The binder covers a surface of a bacterial FkbM family methyltransferase made up of several β-strands and the helices and loops around them. It is a 74-residue minibinder that pairs a strand of its own with the target's backbone and meets the surrounding side chains with its helices. All structures and outcomes described here are computed, and none has been measured in an experiment.

Target sequence: MTGGGVLAFEAQERLFYALAGNIAINNCFNARAIHAAIGNPEKNQNELEILTPDYTQKASFGSLELKSQNNNEFIGQIPQKKEKVPYLKLDNFNFKRLDLIKIDVEGMEQEVILGCLNHIKTFKPILQIEIIKSNIQDIINILENLEYEIFQSGINILAIYKADPVINHLRSSNP

Starting binder sequence: SEYLREVAQIFLFSSSAAIIAPDFETAGVSRLLLVFLTERLQARARGATPEEERRYEAIISSLERELRELEEAQ

Predicted complex (target, then binder):
Amino acid sequence: MTGGGVLAFEAQERLFYALAGNIAINNCFNARAIHAAIGNPEKNQNELEILTPDYTQKASFGSLELKSQNNNEFIGQIPQKKEKVPYLKLDNFNFKRLDLIKIDVEGMEQEVILGCLNHIKTFKPILQIEIIKSNIQDIINILENLEYEIFQSGINILAIYKADPVINHLRSSNP
Amino acid sequence: SEYLREVAQIFLFSSSAAIIAPDFETAGVSRLLLVFLTERLQARARGATPEEERRYEAIISSLERELRELEEAQ
């Protein structure tokens, strides 16, 4: 048995640079960052198109801003560009253990879960899922059918396999 | 502990992450501690109230105490 590890994914290029930089600066030798989106790709789908802020066009953008966006709200409105990134599913990674999955994909949470069903069934990791815009009932139904108990915590739902002993930390009726 | 706090900082910049706990015997508590360390950072980014800060600190302190007890039993 060796130490732990982190495999972290970020689809947006600038956020990926920040992720990778933090790993390097903090000497997190057991962490690895991958510039990709995680979900449930269809058979021939190996890329996902995302919209990201385009900060590289600031100079020409400032000129266009004065003509087309002149409402004095430039800071709240940044032009976007389309970016294609690798689109992967977690079931395609060969884990020997999997203890926690953090999911913060702004509306694609169900796809992440569906692309990881085999690992979830095998390793029964805790799932920490940030829910902002999603209809969470479908996610809850999937996880409850896998014998997970669902807790709301801050802006997240926290899903823990019912037989996992740590669940007792979350039940207030268990003195 | 310090490793888990570093991992929580990494999570703020990632859309998804898969984690193997650093110590197999303490993986149960380590996972939950990481969850709440991450939530505390999320709350701070949103301007957490003093009540939220106290709630997270109580949960985190309790889990850290339990983790220390498990490590000492090793």

The first design carries Phe24Pro, in the loop after the binder's strand, and the swap is predicted to enhance affinity. Phe24 only grazes target Arg97, whereas proline rests against it, and binder Gln9 gains a backbone hydrogen bond to target Asn22. The compact ring may fit here more closely and stiffen the loop. This becomes the best design so far.

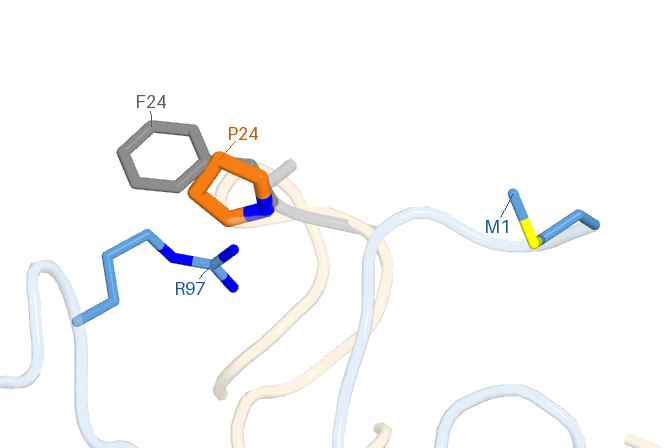
Phe24Pro beside target Met1 and Arg97, with the old side chain in gray, the new one in orange and target residues in blue. Throughout, dashed lines are the polar contacts of just the one model drawn; a bond that most other predictions lack is treated as absent in the text.

The binder bearing Glu66Val, in the third helix, is expected to engage the target about as tightly as the best design so far. Glutamate hydrogen-bonds to target His169, which valine hardly reaches. A new contact between binder Val29 and that histidine may compensate, or the bond may contribute little. Glu66 stays.

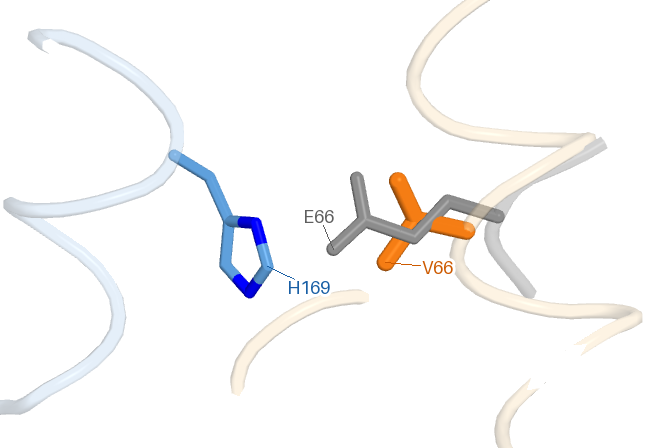
Glu66Val beside target His169.

Between the best design so far and the strand variant Ala18Val, neither is predicted to be the better binder. Both pair with the backbone of target Leu7 and touch target Phe95, and valine also reaches target Leu90 and Leu98. Binder Ser15 and Ser16, however, each lose a contact with target Phe9, which may offset the added nonpolar contact. The swap is not kept.

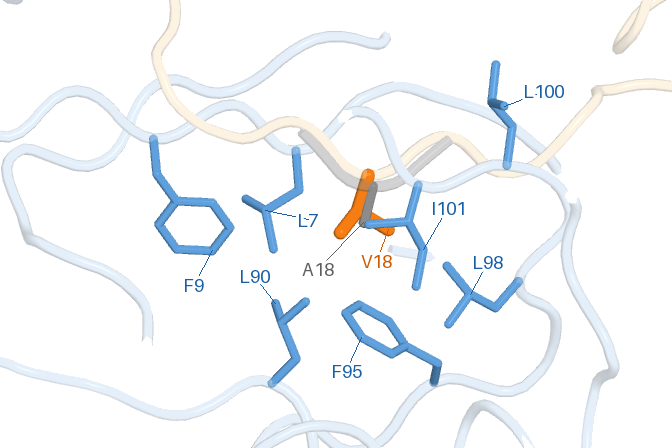
Ala18Val among target Leu7, Leu90, Phe95 and Leu98.

Ser15Val, at the start of the strand, seems to leave computed affinity intact. Serine takes part in hydrogen bonds with target Phe9, Glu10 and Asp104, while valine merely brushes target Phe9 and Val105. Neighboring binder Ser14 also loses its hold on target Leu19 and Lys102. The contacts do not explain why these losses cost so little, and Ser15 remains.

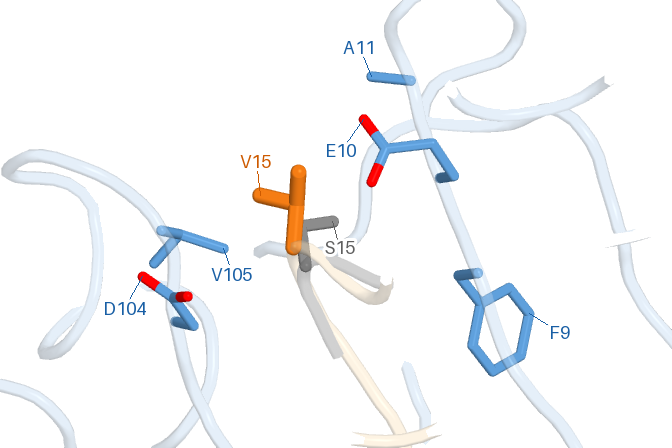
Ser15Val near target Phe9, Glu10, Asp104 and Val105.

With Arg31Tyr, in the second helix, the modelled binder engages the target far less tightly than the best design so far. Arginine lies against target Asp99 and Ile126 and forms a salt bridge with target Asp164. Tyrosine hydrogen-bonds to Asp99 and touches target Leu100, but gives up Ile126 and the salt bridge. A neutral ring probably cannot replace a positive charge near two acidic side chains, and Arg31 is retained.

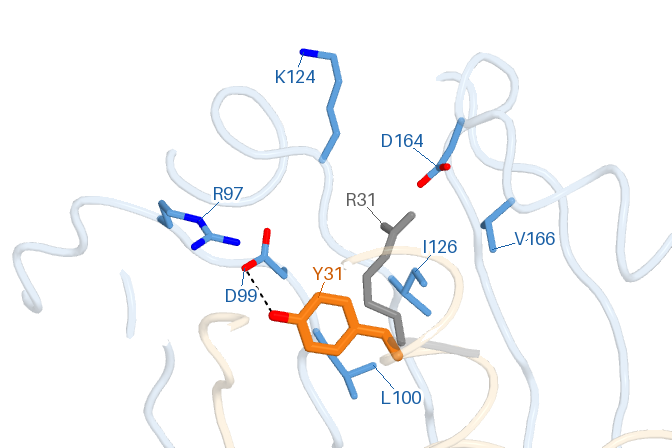
Arg31Tyr with target Asp99, Leu100, Ile126 and Asp164.

Of the Arg31Phe variant and the best design so far, the better predicted binder is the latter, by a wide margin. Phenylalanine keeps the contact with target Ile126 and adds target Leu100 and Gln128, but the salt bridge disappears and the binder shifts on the target. Since keeping Ile126 does not rescue this design, the lost charge or the bulk of the ring is the likelier cause. The swap is set aside.

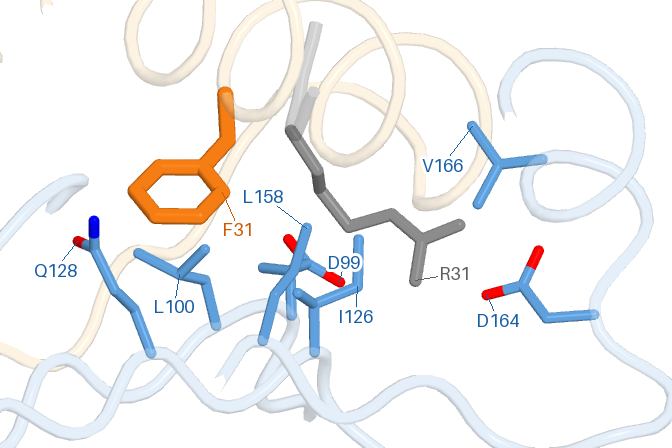
Arg31Phe with target Leu100, Ile126, Gln128 and Asp164.

Ala17Ile, in the middle of the strand, is predicted to leave affinity about where it was. Alanine touches target Ala8 and shares a backbone hydrogen bond with target Lys102. Isoleucine exchanges both for contact with target Phe9, apparently an even trade, and Ala17 stays.

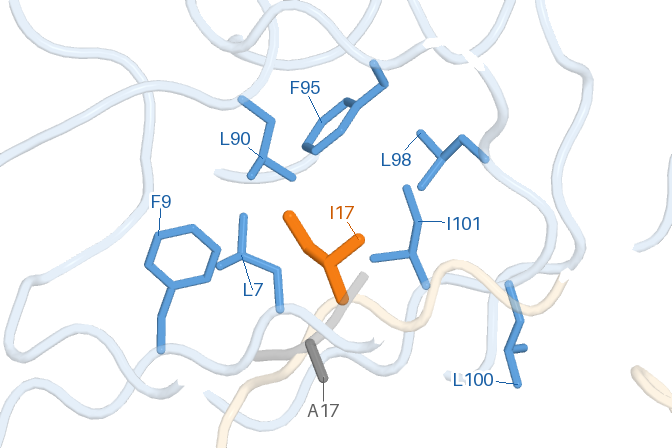
Ala17Ile near target Leu7, Phe9, Leu100 and Ile101.

The binder bearing Ser16Val, one position earlier, is expected to engage the target more tightly than the best design so far. Both residues pair with the backbone of target Phe9 and lie against that residue, but valine also reaches target Ile38 and Val112. Binder Ile20 gains a contact with target Gly5 as well. A nonpolar, β-branched side chain plausibly suits both the strand and these hydrophobic neighbors. Val16 is carried forward with Pro24.

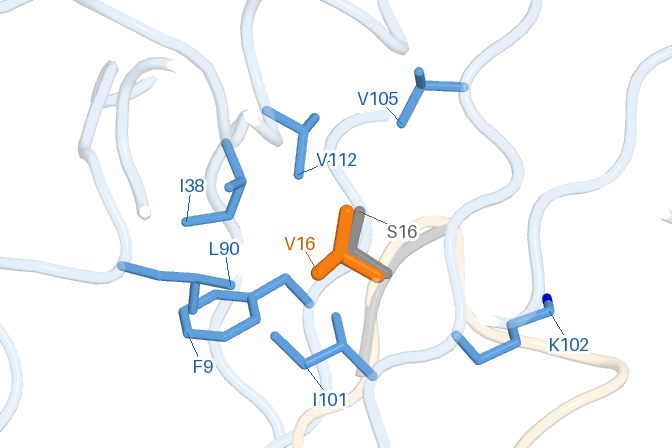
Ser16Val among target Phe9, Ile38 and Val112.

Between this updated design and its Arg31Trp variant, the prediction strongly favors the former. Tryptophan lies against target Asp99 and Leu100 but lacks arginine's contact with target Ile126 and its salt bridge to target Asp164. Tyrosine, phenylalanine and tryptophan all forfeit that bridge, which supports a role for the charge, although a poor fit for aromatic rings is not excluded. Arg31 is kept.

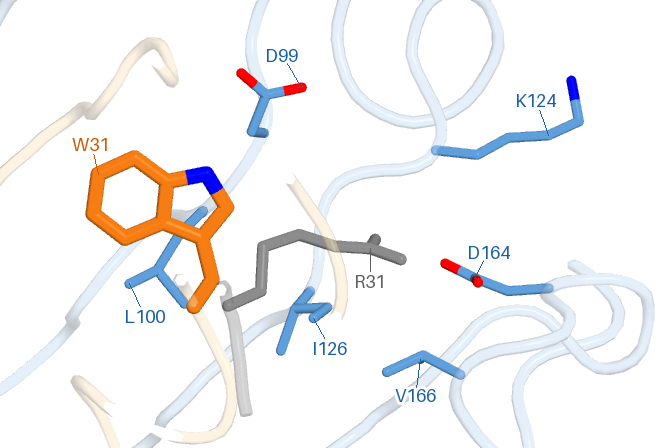
Arg31Trp with target Asp99, Leu100, Ile126 and Asp164.

Ile19Phe, further along the strand, seems to enhance modelled affinity. Phenylalanine preserves the backbone hydrogen bonds with target Asp99 and Leu100 and still leans on Leu100, but drops isoleucine's contact with target Val6. Binder Ile20 exchanges target Gly5 for target Phe95, while binder Ser14 and Ala21 each lose a contact. The strand may settle more favorably, though the contacts alone do not account for the gain. Phe19 joins Val16 and Pro24 in the best design so far.

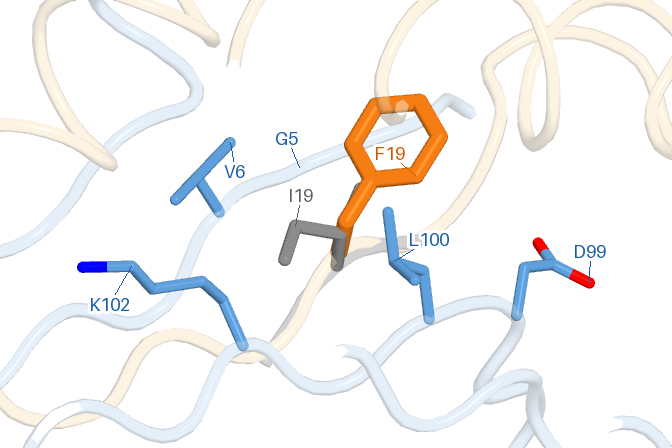
Ile19Phe near target Val6, Asp99 and Leu100.

With Phe11Leu, in the first helix, the binder is predicted to hold the target about as tightly as the best design so far. Leucine maintains the contact and backbone hydrogen bond with target Lys102 but no longer reaches target Leu100, which binder Leu34 and Val35 also lose. The aromatic ring appears dispensable, but replacing it brings no advantage and Phe11 remains.

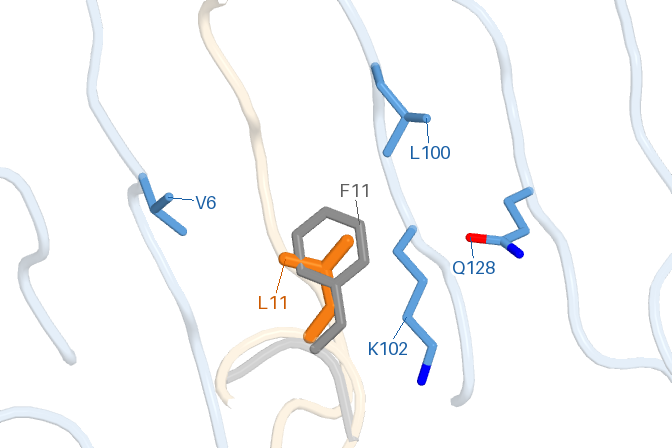
Phe11Leu beside target Leu100 and Lys102.

Of the best design so far and the Glu66Tyr variant, neither is computed to bind better. Tyrosine stays against target His169 without glutamate's hydrogen bond. Binder Phe36 gains contact with target Leu170 as binder Leu32 loses His169, so the changes may cancel. The swap is not adopted.

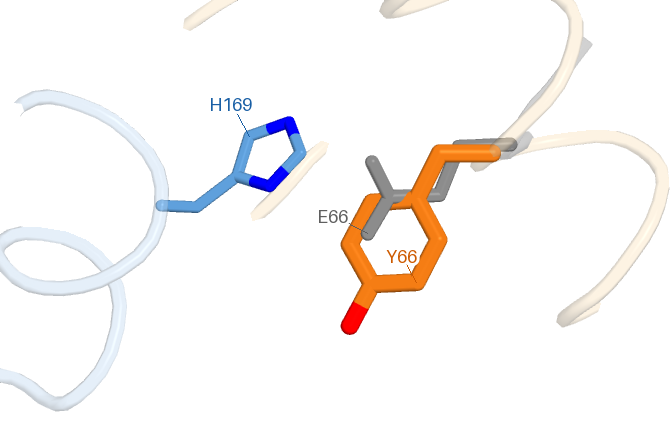
Glu66Tyr beside target His169.

Glu66Asn is predicted to leave affinity intact. The shorter side chain has no lasting contact with the target, giving up His169 altogether, while binder Phe36 again meets target Leu170. Together with the valine and tyrosine designs, this suggests that position 66 contributes little. Glutamate stays in place.

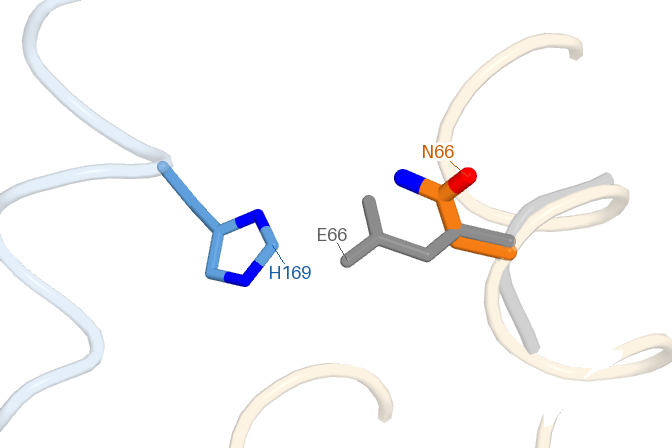
Glu66Asn and target His169.

The binder bearing Val35Asn, in the second helix, is expected to engage the target about as tightly as the best design so far. Valine sits among target Leu100, Gln128 and Leu158, with a backbone hydrogen bond to Gln128. Asparagine keeps Leu158 and hydrogen-bonds to Gln128 through its side chain, which may make up for the lost nonpolar contact. Val35 is retained.

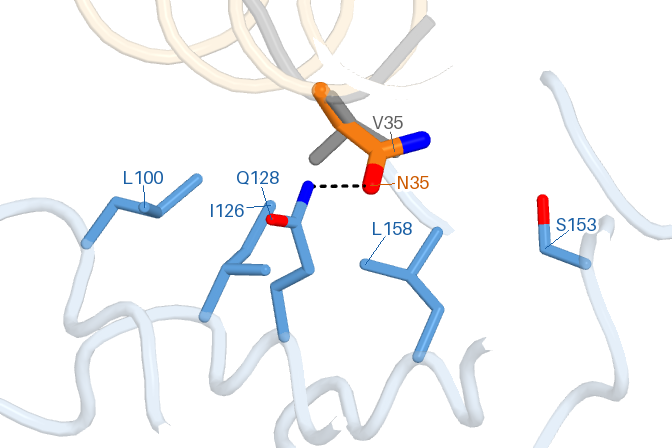
Val35Asn among target Leu100, Gln128 and Leu158.

Between the best design so far and the first-helix variant Ile10Val, the prediction favors neither. Isoleucine touches target Ile23 and Cys28, whereas the shorter valine reaches only Ile23, and binder Glu6 moves from target Cys28 to target Asn26. Contact with the cysteine therefore seems to matter little. Ile10 stays.

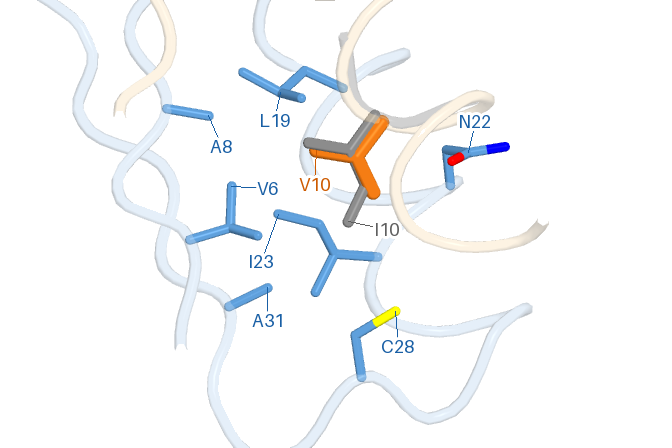
Ile10Val near target Ile23 and Cys28.

The best design overall combines Ser16Val, Ile19Phe and Phe24Pro. It is predicted to bind far better than the starting design, and its interface is modelled with confidence.

Final binder sequence: SEYLREVAQIFLFSSVAAFIAPDPETAGVSRLLLVFLTERLQARARGATPEEERRYEAIISSLERELRELEEAQ

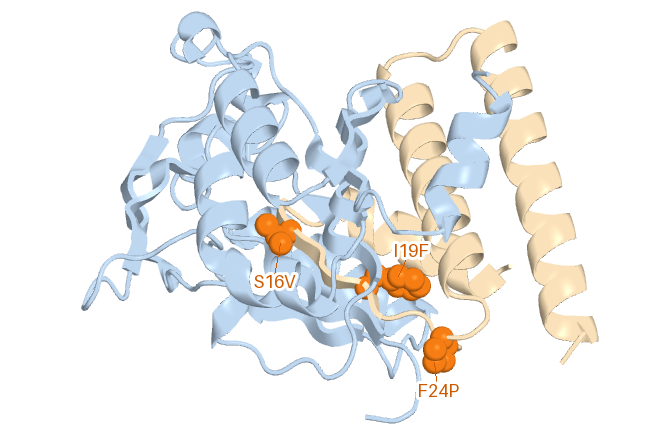
The final complex, with the target in pale blue, the binder in pale orange and the side chains of binder Val16, Phe19 and Pro24 as orange spheres.

Against this target, the predictions favor a binder whose strand, residues 15 to 20, pairs with the backbone of target Gly5, Leu7 and Phe9 and of target Asp99, Leu100, Lys102 and Asp104. Within that strand they prefer a small, branched nonpolar side chain at position 16, facing target Phe9, Ile38 and Val112, and phenylalanine over isoleucine at 19, beside target Leu100. In the following loop they prefer proline at 24, against target Arg97.

The strongest preference is for arginine at binder position 31, next to target Asp99 and bridged to target Asp164, and neutral aromatic residues there are the swaps to avoid. Binder positions 10, 11, 15, 35 and 66 tolerate the individual alternatives tried, and enlarging the alanines at 17 or 18 brings no predicted gain.